Recognition of a TfoX N-terminal domain by a helical minibinder

A phenylalanine on a loop marks the binding site on this alphaproteobacterial TfoX N-terminal domain-containing protein, with other aromatic rings and several basic side chains nearby. The complexes described here are computed, and every effect on binding is inferred from those models rather than measured.

Target: MQRFVAPLPETREVAIMAKAEPSAFVRHIQDELSDLGPVQIDRFFGGWAYVVADKRFAVSIKDRLYFRVDQALKDALITEGCQPFTYEKGGKTVVVHRFYEAPVDCLDDRDALLHWAGRALSAEDDELRG

Starting binder, 75 residues: QSESEVEDAIEFAKAFLEDPEHDPEEAKYSIEYVLEEFRRFLELNDELSEEMKKKVEEVIPILEELLEAYKKKNQ

This is the structural model for those sequences.
Amino acid sequence: MQRFVAPLPETREVAIMAKAEPSAFVRHIQDELSDLGPVQIDRFFGGWAYVVADKRFAVSIKDRLYFRVDQALKDALITEGCQPFTYEKGGKTVVVHRFYEAPVDCLDDRDALLHWAGRALSAEDDELRG
Amino acid sequence: QSESEVEDAIEFAKAFLEDPEHDPEEAKYSIEYVLEEFRRFLELNDELSEEMKKKVEEVIPILEELLEAYKKKNQ
Repeated sequence: MQRFVAPLPETREVAIMAKAEPSAFVRHIQDELSDLGPVQIDRFFGGWAYVVADKRFAVSIKDRLYFRVDQALKDALITEGCQPFTYEKGGKTVVVHRFYEAPVDCLDDRDALLHWAGRALSAEDDELRG
Repeated sequence: QSESEVEDAIEFAKAFLEDPEHDPEEAKYSIEYVLEEFRRFLELNDELSEEMKKKVEEVIPILEELLEAYKKKNQ
């Protein structure tokens, strides 16, 4: 039986009021990154995307921050000990090579956050080596 | 709006589909938003390769079916 939801018939205003909001973590990152330009927050699968000048350069999933990398930034983040975004499929770990978690000091050092995020914003759309 | 951004969205859609603990209420809003993004990519971006169009066309019905399942849970 189809009841509803949802449509929430009653509901369009109720649905709008119940719409999920970015977390305090996401809003904090947005605010700290404002020196890069106005930061838009878009909904993204499982979380939120950060956009400056139409470039989606970072995402948050479960309140963890990941930068979209080119090869140079990927190599630098690996040197910092950062790990790529991963998920499990059929008992195997799948690696999403285009996104690496921010260095931990980005969480409480605004200059570090701006440094790495600025590099992500400037990253090229290159081919990555595995 | 580039092909690489579409590839990113597809990869995170796959990650989301495999996550058994995603929040059902969050999932509805996320799926609706991304379905609109994917439909818009197909309609407005003539620069997508045929391979990329095919990938997007394969994911859309999977997301639609999942969205319908979440709507039933919230009855």

The loop residue is target Phe45, and all three binder helices initially touch it. Helix 1 also sets Phe12 among the target's hydrophobic side chains, while helix 2 passes target Arg43. Each variant is made from the best design so far, the incumbent, and compared with it. Substitutions always refer to the binder.

(1) Lys14→His + Tyr29→Gln + Ile31→Leu. Lys14 grazes target Tyr87, Tyr29 rests on target Lys19 and Arg43, and Ile31 has no steady contact. Under these substitutions, predicted affinity goes up, and the variant becomes the incumbent. His14 still grazes Tyr87, Gln29 hydrogen-bonds to the backbone of target Ala20, and Leu31 brushes Phase-neighbouring ring Phe45 of the target. Binder Ser30 also gains a hydrogen bond to Arg43. Better polar pairing along helix 2 may explain the gain, though no substitution is isolated.

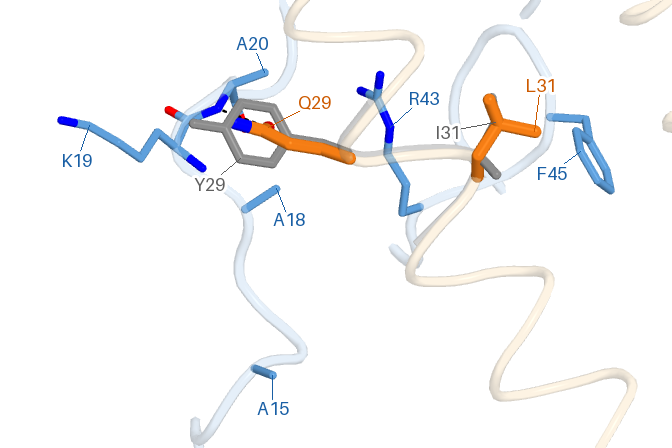
Tyr29→Gln and Ile31→Leu near target Lys19, Ala20, Arg43 and Phe45, with old side chains gray, new ones orange and target residues blue. Throughout, dashed lines are the polar contacts of just the one model drawn; the description keeps to bonds found in a majority of the models.

(2) Leu63→Phe. Leu63, in helix 3, packs against target Phe45. Should this be adopted, the target is expected to be held more weakly. Phe63 makes no steady contact. Binder Ser30 and Leu31 now meet Phe45, but Phe38 leaves it, and Ser30 and Tyr33 lose target Arg43. The larger ring probably disturbs the seating of helix 2.

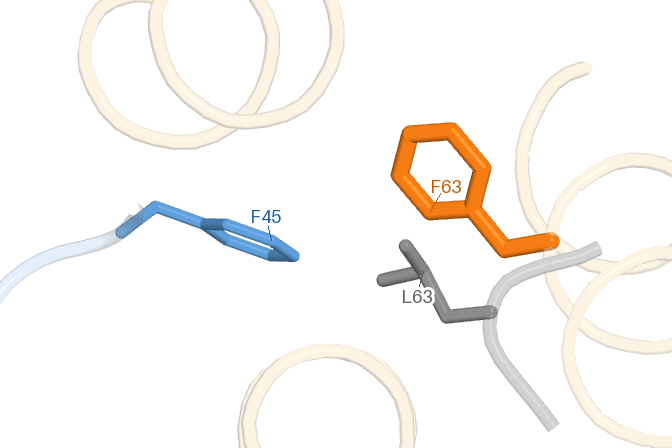
Leu63→Phe with target Phe45.

(3) Glu11→Phe + Phe12→His + Tyr33→Phe. Glu11 skims target Tyr87 and Val96, Phe12 contacts target Phe44, Ile61, Phe85, Val96 and Phe99, and Tyr33 lies against target Arg43. Once these changes are made, the modelled interaction is severely undermined. No reliable binding arrangement emerges. A polar imidazole in so hydrophobic a pocket is the likeliest cause, although the other substitutions may contribute.

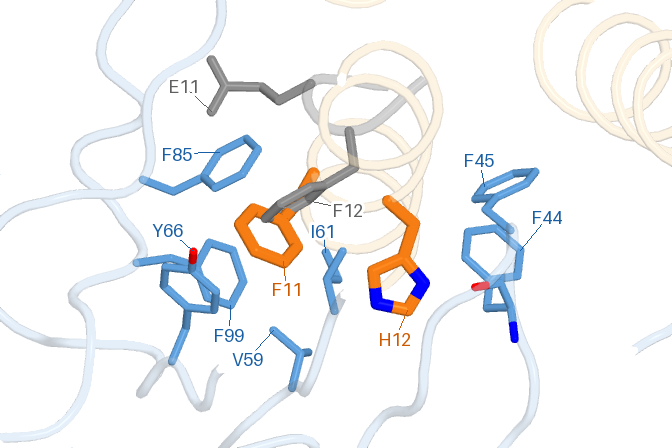
Phe12→His and Glu11→Phe with target Phe44, Phe45, Ile61, Phe85 and Phe99.

(4) Ser4→Trp + Phe12→Met + Asp19→Asn. Ser4 hydrogen-bonds to target Arg68 and Asp125, Phe12 occupies the pocket, and Asp19 forms a salt bridge with target Lys62. This variant is predicted to lose affinity. Trp4 lies on target residues 125–127 without those hydrogen bonds, and neutral Asn19 gives up the bridge. Met12 reaches four target phenylalanines but misses Ile61 and Val96. Any of these losses could be responsible.

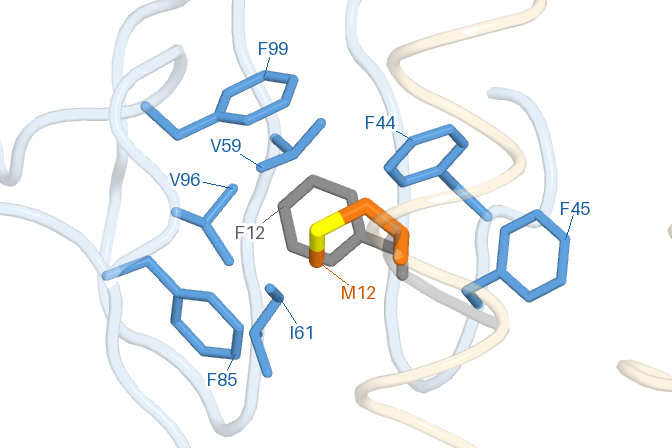
Phe12→Met among target Phe44, Phe45, Ile61, Phe85, Val96 and Phe99.

(5) Phe12→Leu + Glu21→Ala + Phe38→Met. Besides the pocket residue, this replaces Glu21, which grazes target Lys62, and Phe38, which packs against target Phe45. Under these substitutions, computed affinity goes down. Leu12 keeps only target Phe44, Phe85 and Phe99, Ala21 has no steady partner, Met38 scarcely reaches Phe45, and binder Leu63 loses it. Aliphatic chains apparently fill these spaces less well than rings.

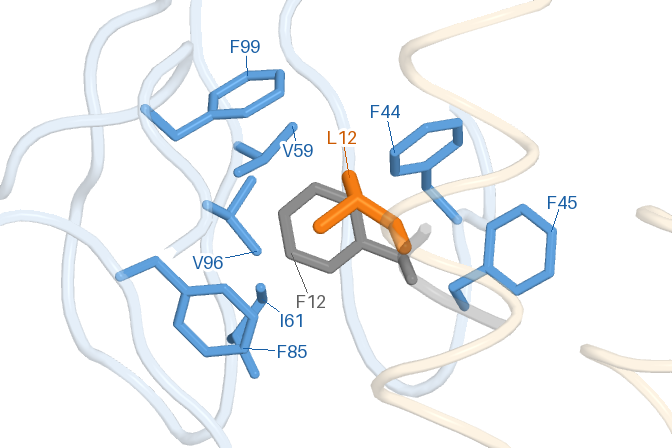
Phe12→Leu among target Phe44, Ile61, Phe85, Val96 and Phe99.

(6) Ser30→Asp + Tyr33→Glu + Val34→Ala. In helix 2, Ser30 hydrogen-bonds to target Arg43, Tyr33 lies against it, and Val34 touches target Phe45. Should these be adopted, the target is predicted to be held more tightly, and the variant becomes the incumbent. Asp30 and Glu33 both form salt bridges with Arg43, and Asp30 hydrogen-bonds to the backbone of target Gly46. Ala34 retains Phe45, which gains binder Ala9 and loses Leu63. Charge complementarity is a plausible reason, perhaps helped by a closer fit around the small alanine.

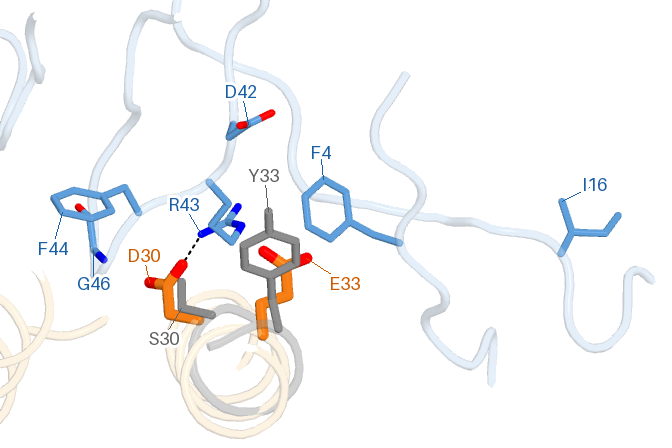
Ser30→Asp and Tyr33→Glu beside target Arg43, Phe44 and Gly46.

(7) Glu50→Pro. Glu50, in helix 3, has no steady target contact. Once this change is made, the modelled interaction is about as strong as before, and the incumbent stays. Pro50 is likewise clear of the target, which probably explains the indifference.

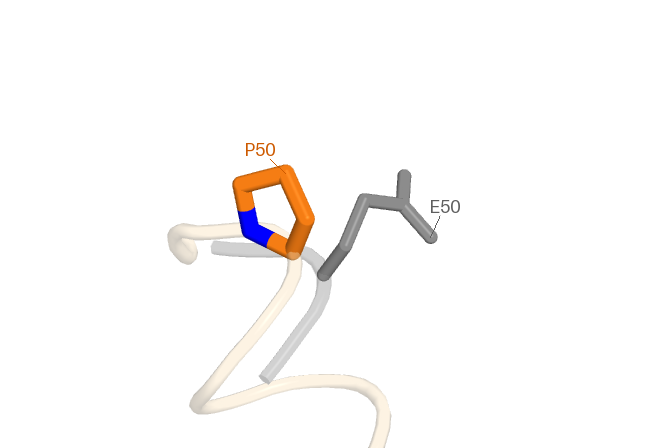
Glu50→Pro, with no target residue close enough to be drawn.

(8) Phe16→Tyr. Phe16, in helix 1, rests on target Phe45 and Gly46. The Phe16→Tyr variant is expected to gain affinity, and it becomes the incumbent. Tyr16 touches the same two residues. The gain belongs to the added hydroxyl, but the contacts do not show why it helps.

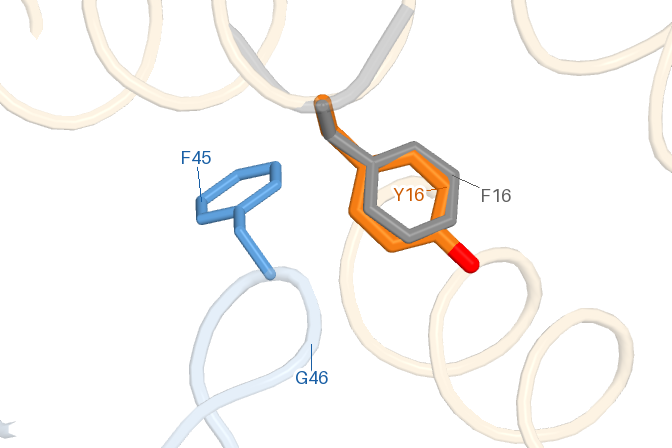
Phe16→Tyr against target Phe45 and Gly46.

(9) Asp8→Glu + Glu18→Ala + Phe41→Tyr. Asp8 pairs with target Arg68 and touches Phe99, Glu18 lies on target Tyr87 and Lys89, and Phe41 has no steady contact. Under these substitutions, predicted affinity goes down. Glu8 keeps both partners and adds a salt bridge to target Arg98, Ala18 merely grazes target Glu88, and Tyr41 remains free. An extra salt bridge evidently does not guarantee a gain.

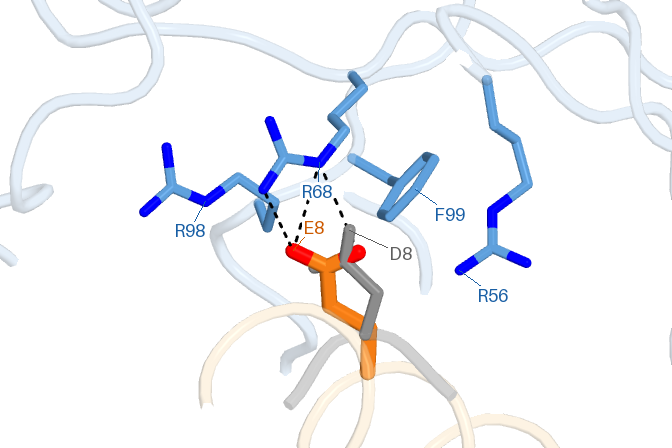
Asp8→Glu with target Arg56, Arg68, Arg98 and Phe99.

(10) Phe12→Arg + Asp19→Gly + Ala34→Leu. Phe12 fills the pocket, Asp19 pairs with target Lys62, and Ala34 touches target Phe45. Should these be adopted, the target is expected to be held far more weakly. The model finds no convincing placement for the binder. Burying a charge among hydrophobic rings is probably costly, and the lost carboxylate and bulkier residue 34 may add to the cost.

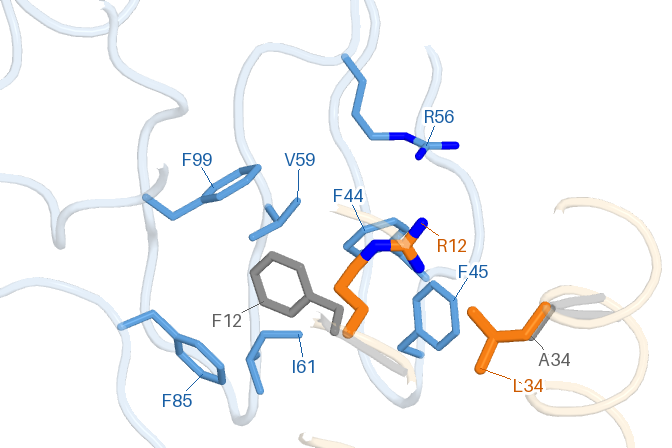
Phe12→Arg and Ala34→Leu laid onto the earlier design's pose, with target Phe44, Phe45, Val59, Ile61, Phe85 and Phe99.

(11) Gln1→Tyr + Glu18→Tyr + Ala34→Val. Gln1 has no steady partner, Glu18 lies on target Tyr87 and Lys89, and Ala34 meets target Phe45. Once these changes are made, the computed interaction is greatly undermined. Each new residue keeps its predecessor's contacts, though binder Gln29 loses target Arg43. This hardly explains so large a fall. Valine served at position 34 in earlier incumbents, so any crowding would have to depend on the changes made since.

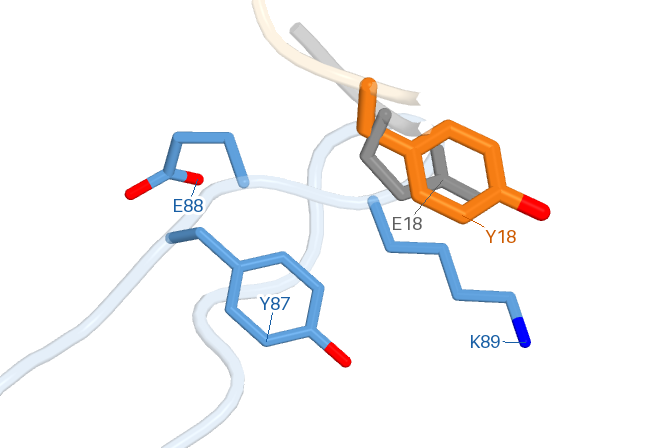
Glu18→Tyr beside target Tyr87, Glu88 and Lys89.

(12) Asp8→Leu + Ala13→Glu + Glu26→Asp. Asp8 engages target Arg68 and Phe99, Ala13 touches target Phe45, and Glu26 rests on target Ala20. This variant is predicted to lose much of its affinity. No dependable complex is obtained. Leucine cannot pair with Arg68, and glutamate would press a charge against Phe45; either could be decisive.

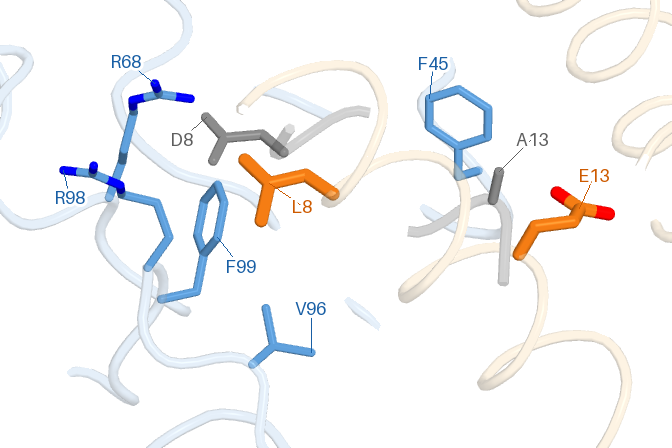
Asp8→Leu and Ala13→Glu with target Phe45, Arg68, Arg98 and Phe99.

(13) Glu18→Ala + Phe41→Tyr + Asp46→Pro. Only Glu18 has steady contacts, with target Tyr87 and Lys89. Under these substitutions, predicted affinity holds roughly steady, and the incumbent stays. Ala18 keeps Tyr87, Tyr41 brushes target Arg56, and Pro46 stays clear. Since variant 9 shares the first two substitutions, its loss probably stems from Asp8→Glu, unless the proline compensates here.

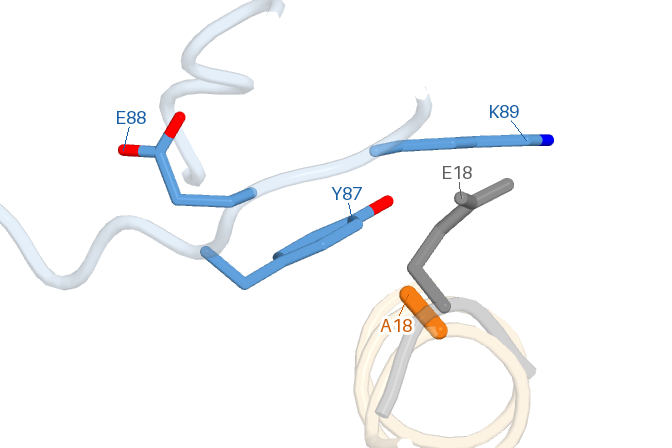
Glu18→Ala beside target Tyr87, Glu88 and Lys89.

(14) Glu11→Lys + Glu25→Asp + Ala34→Leu. Glu11 touches target Val96, Glu25 has no steady contact, and Ala34 meets target Phe45. Should these be adopted, the target is predicted to be held far more weakly. Lys11 and Leu34 keep those partners, and Asp25 remains free. Binder Asp30 gains Phe45, but Phe12 loses it, and Gln29 and Glu33 no longer pack against target Arg43. Leucine may displace helix 2, while lysine may be unwelcome on this basic surface.

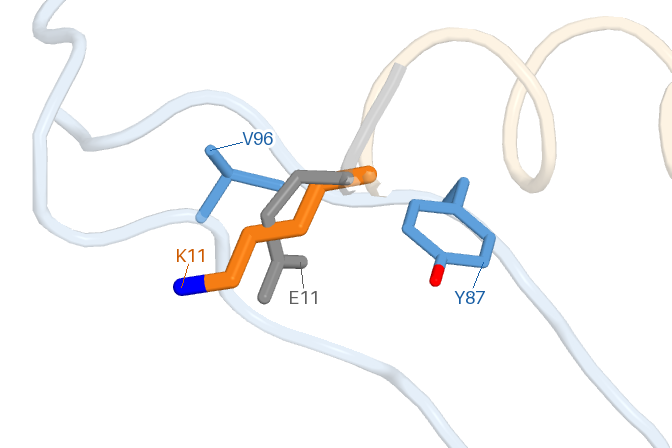
Glu11→Lys near target Tyr87 and Val96.

(15) Glu18→His + Asp23→Glu + Glu26→Pro. Glu18 lies on target Tyr87 and Lys89, Asp23 has no steady partner, and Glu26 rests on target Ala20. Once these changes are made, the modelled interaction is sharply undermined. The binder shifts on the target: His18 keeps only Lys89, Glu23 stays free, and Pro26 just grazes target Arg43. Proline, which lacks a backbone NH, may distort the start of helix 2, though it is not tested alone.

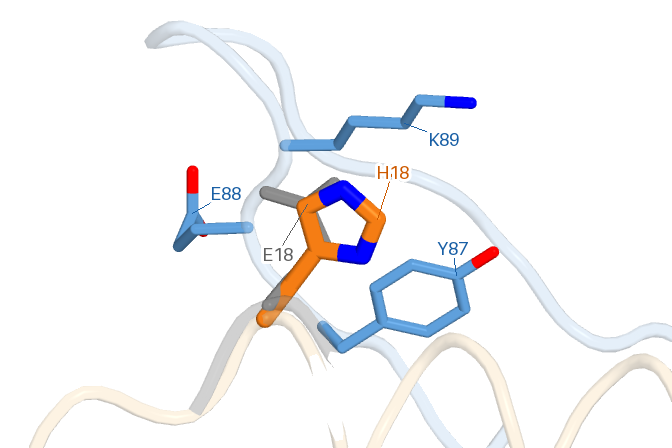
Glu18→His beside target Tyr87, Glu88 and Lys89.

(16) Glu11→Ala + Glu18→Ala + Glu25→Tyr. Glu11 touches target Val96, Glu18 lies on target Tyr87 and Lys89, and Glu25 has no steady contact. This variant is expected to roughly keep the affinity of the incumbent, which stays. The alanines retain Val96 and Tyr87, and Tyr25 reaches target Ala15. The carboxylates at positions 11 and 18 appear dispensable, unless the tyrosine offsets their removal.

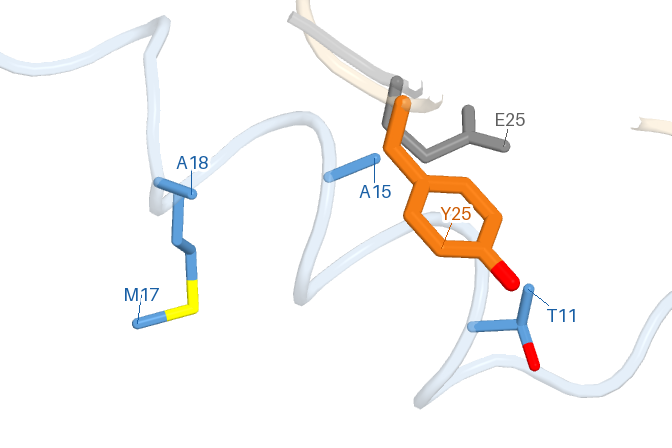
Glu25→Tyr near target Thr11, Ala15, Met17 and Ala18.

The best design overall is variant 8, which carries Lys14→His + Phe16→Tyr + Tyr29→Gln + Ser30→Asp + Ile31→Leu + Tyr33→Glu + Val34→Ala. Its interface is modelled with confidence, and its predicted binding is far better than that of the starting binder.

Final binder: QSESEVEDAIEFAHAYLEDPEHDPEEAKQDLEEALEEFRRFLELNDELSEEMKKKVEEVIPILEELLEAYKKKNQ

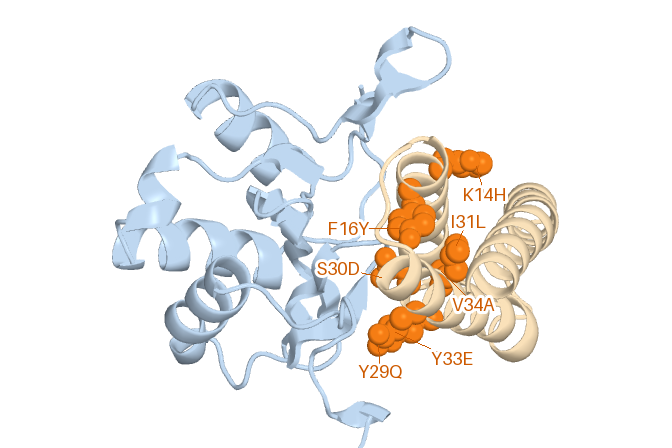
The whole final complex, with the target pale blue, the binder pale orange and side chains that differ from the start as orange spheres.

The predictions favor a hydrophobic center bordered by acidic groups. Binder position 12 suits phenylalanine, which contacts target Phe44, Phe45, Val59, Ile61, Phe85 and Phe99. Every variant replacing it fares worse, especially with histidine or arginine, though always alongside other substitutions. Around target Phe45, the favored binder residues are alanines at 9, 13 and 34, with Tyr16 and Phe38.

At the border, the models favor binder Asp30 and Glu33 beside target Arg43, Asp8 at Arg68, Asp19 at Lys62 and Glu37 at Arg56, with Ser4 hydrogen-bonding to target Arg68 and Asp125. Binder positions 11 and 18 appear to tolerate alanine. The predictions argue against phenylalanine at 63 and, less certainly because the changes come in groups, against replacing Asp8, placing charge at 13, enlarging residue 34 or putting proline at 26.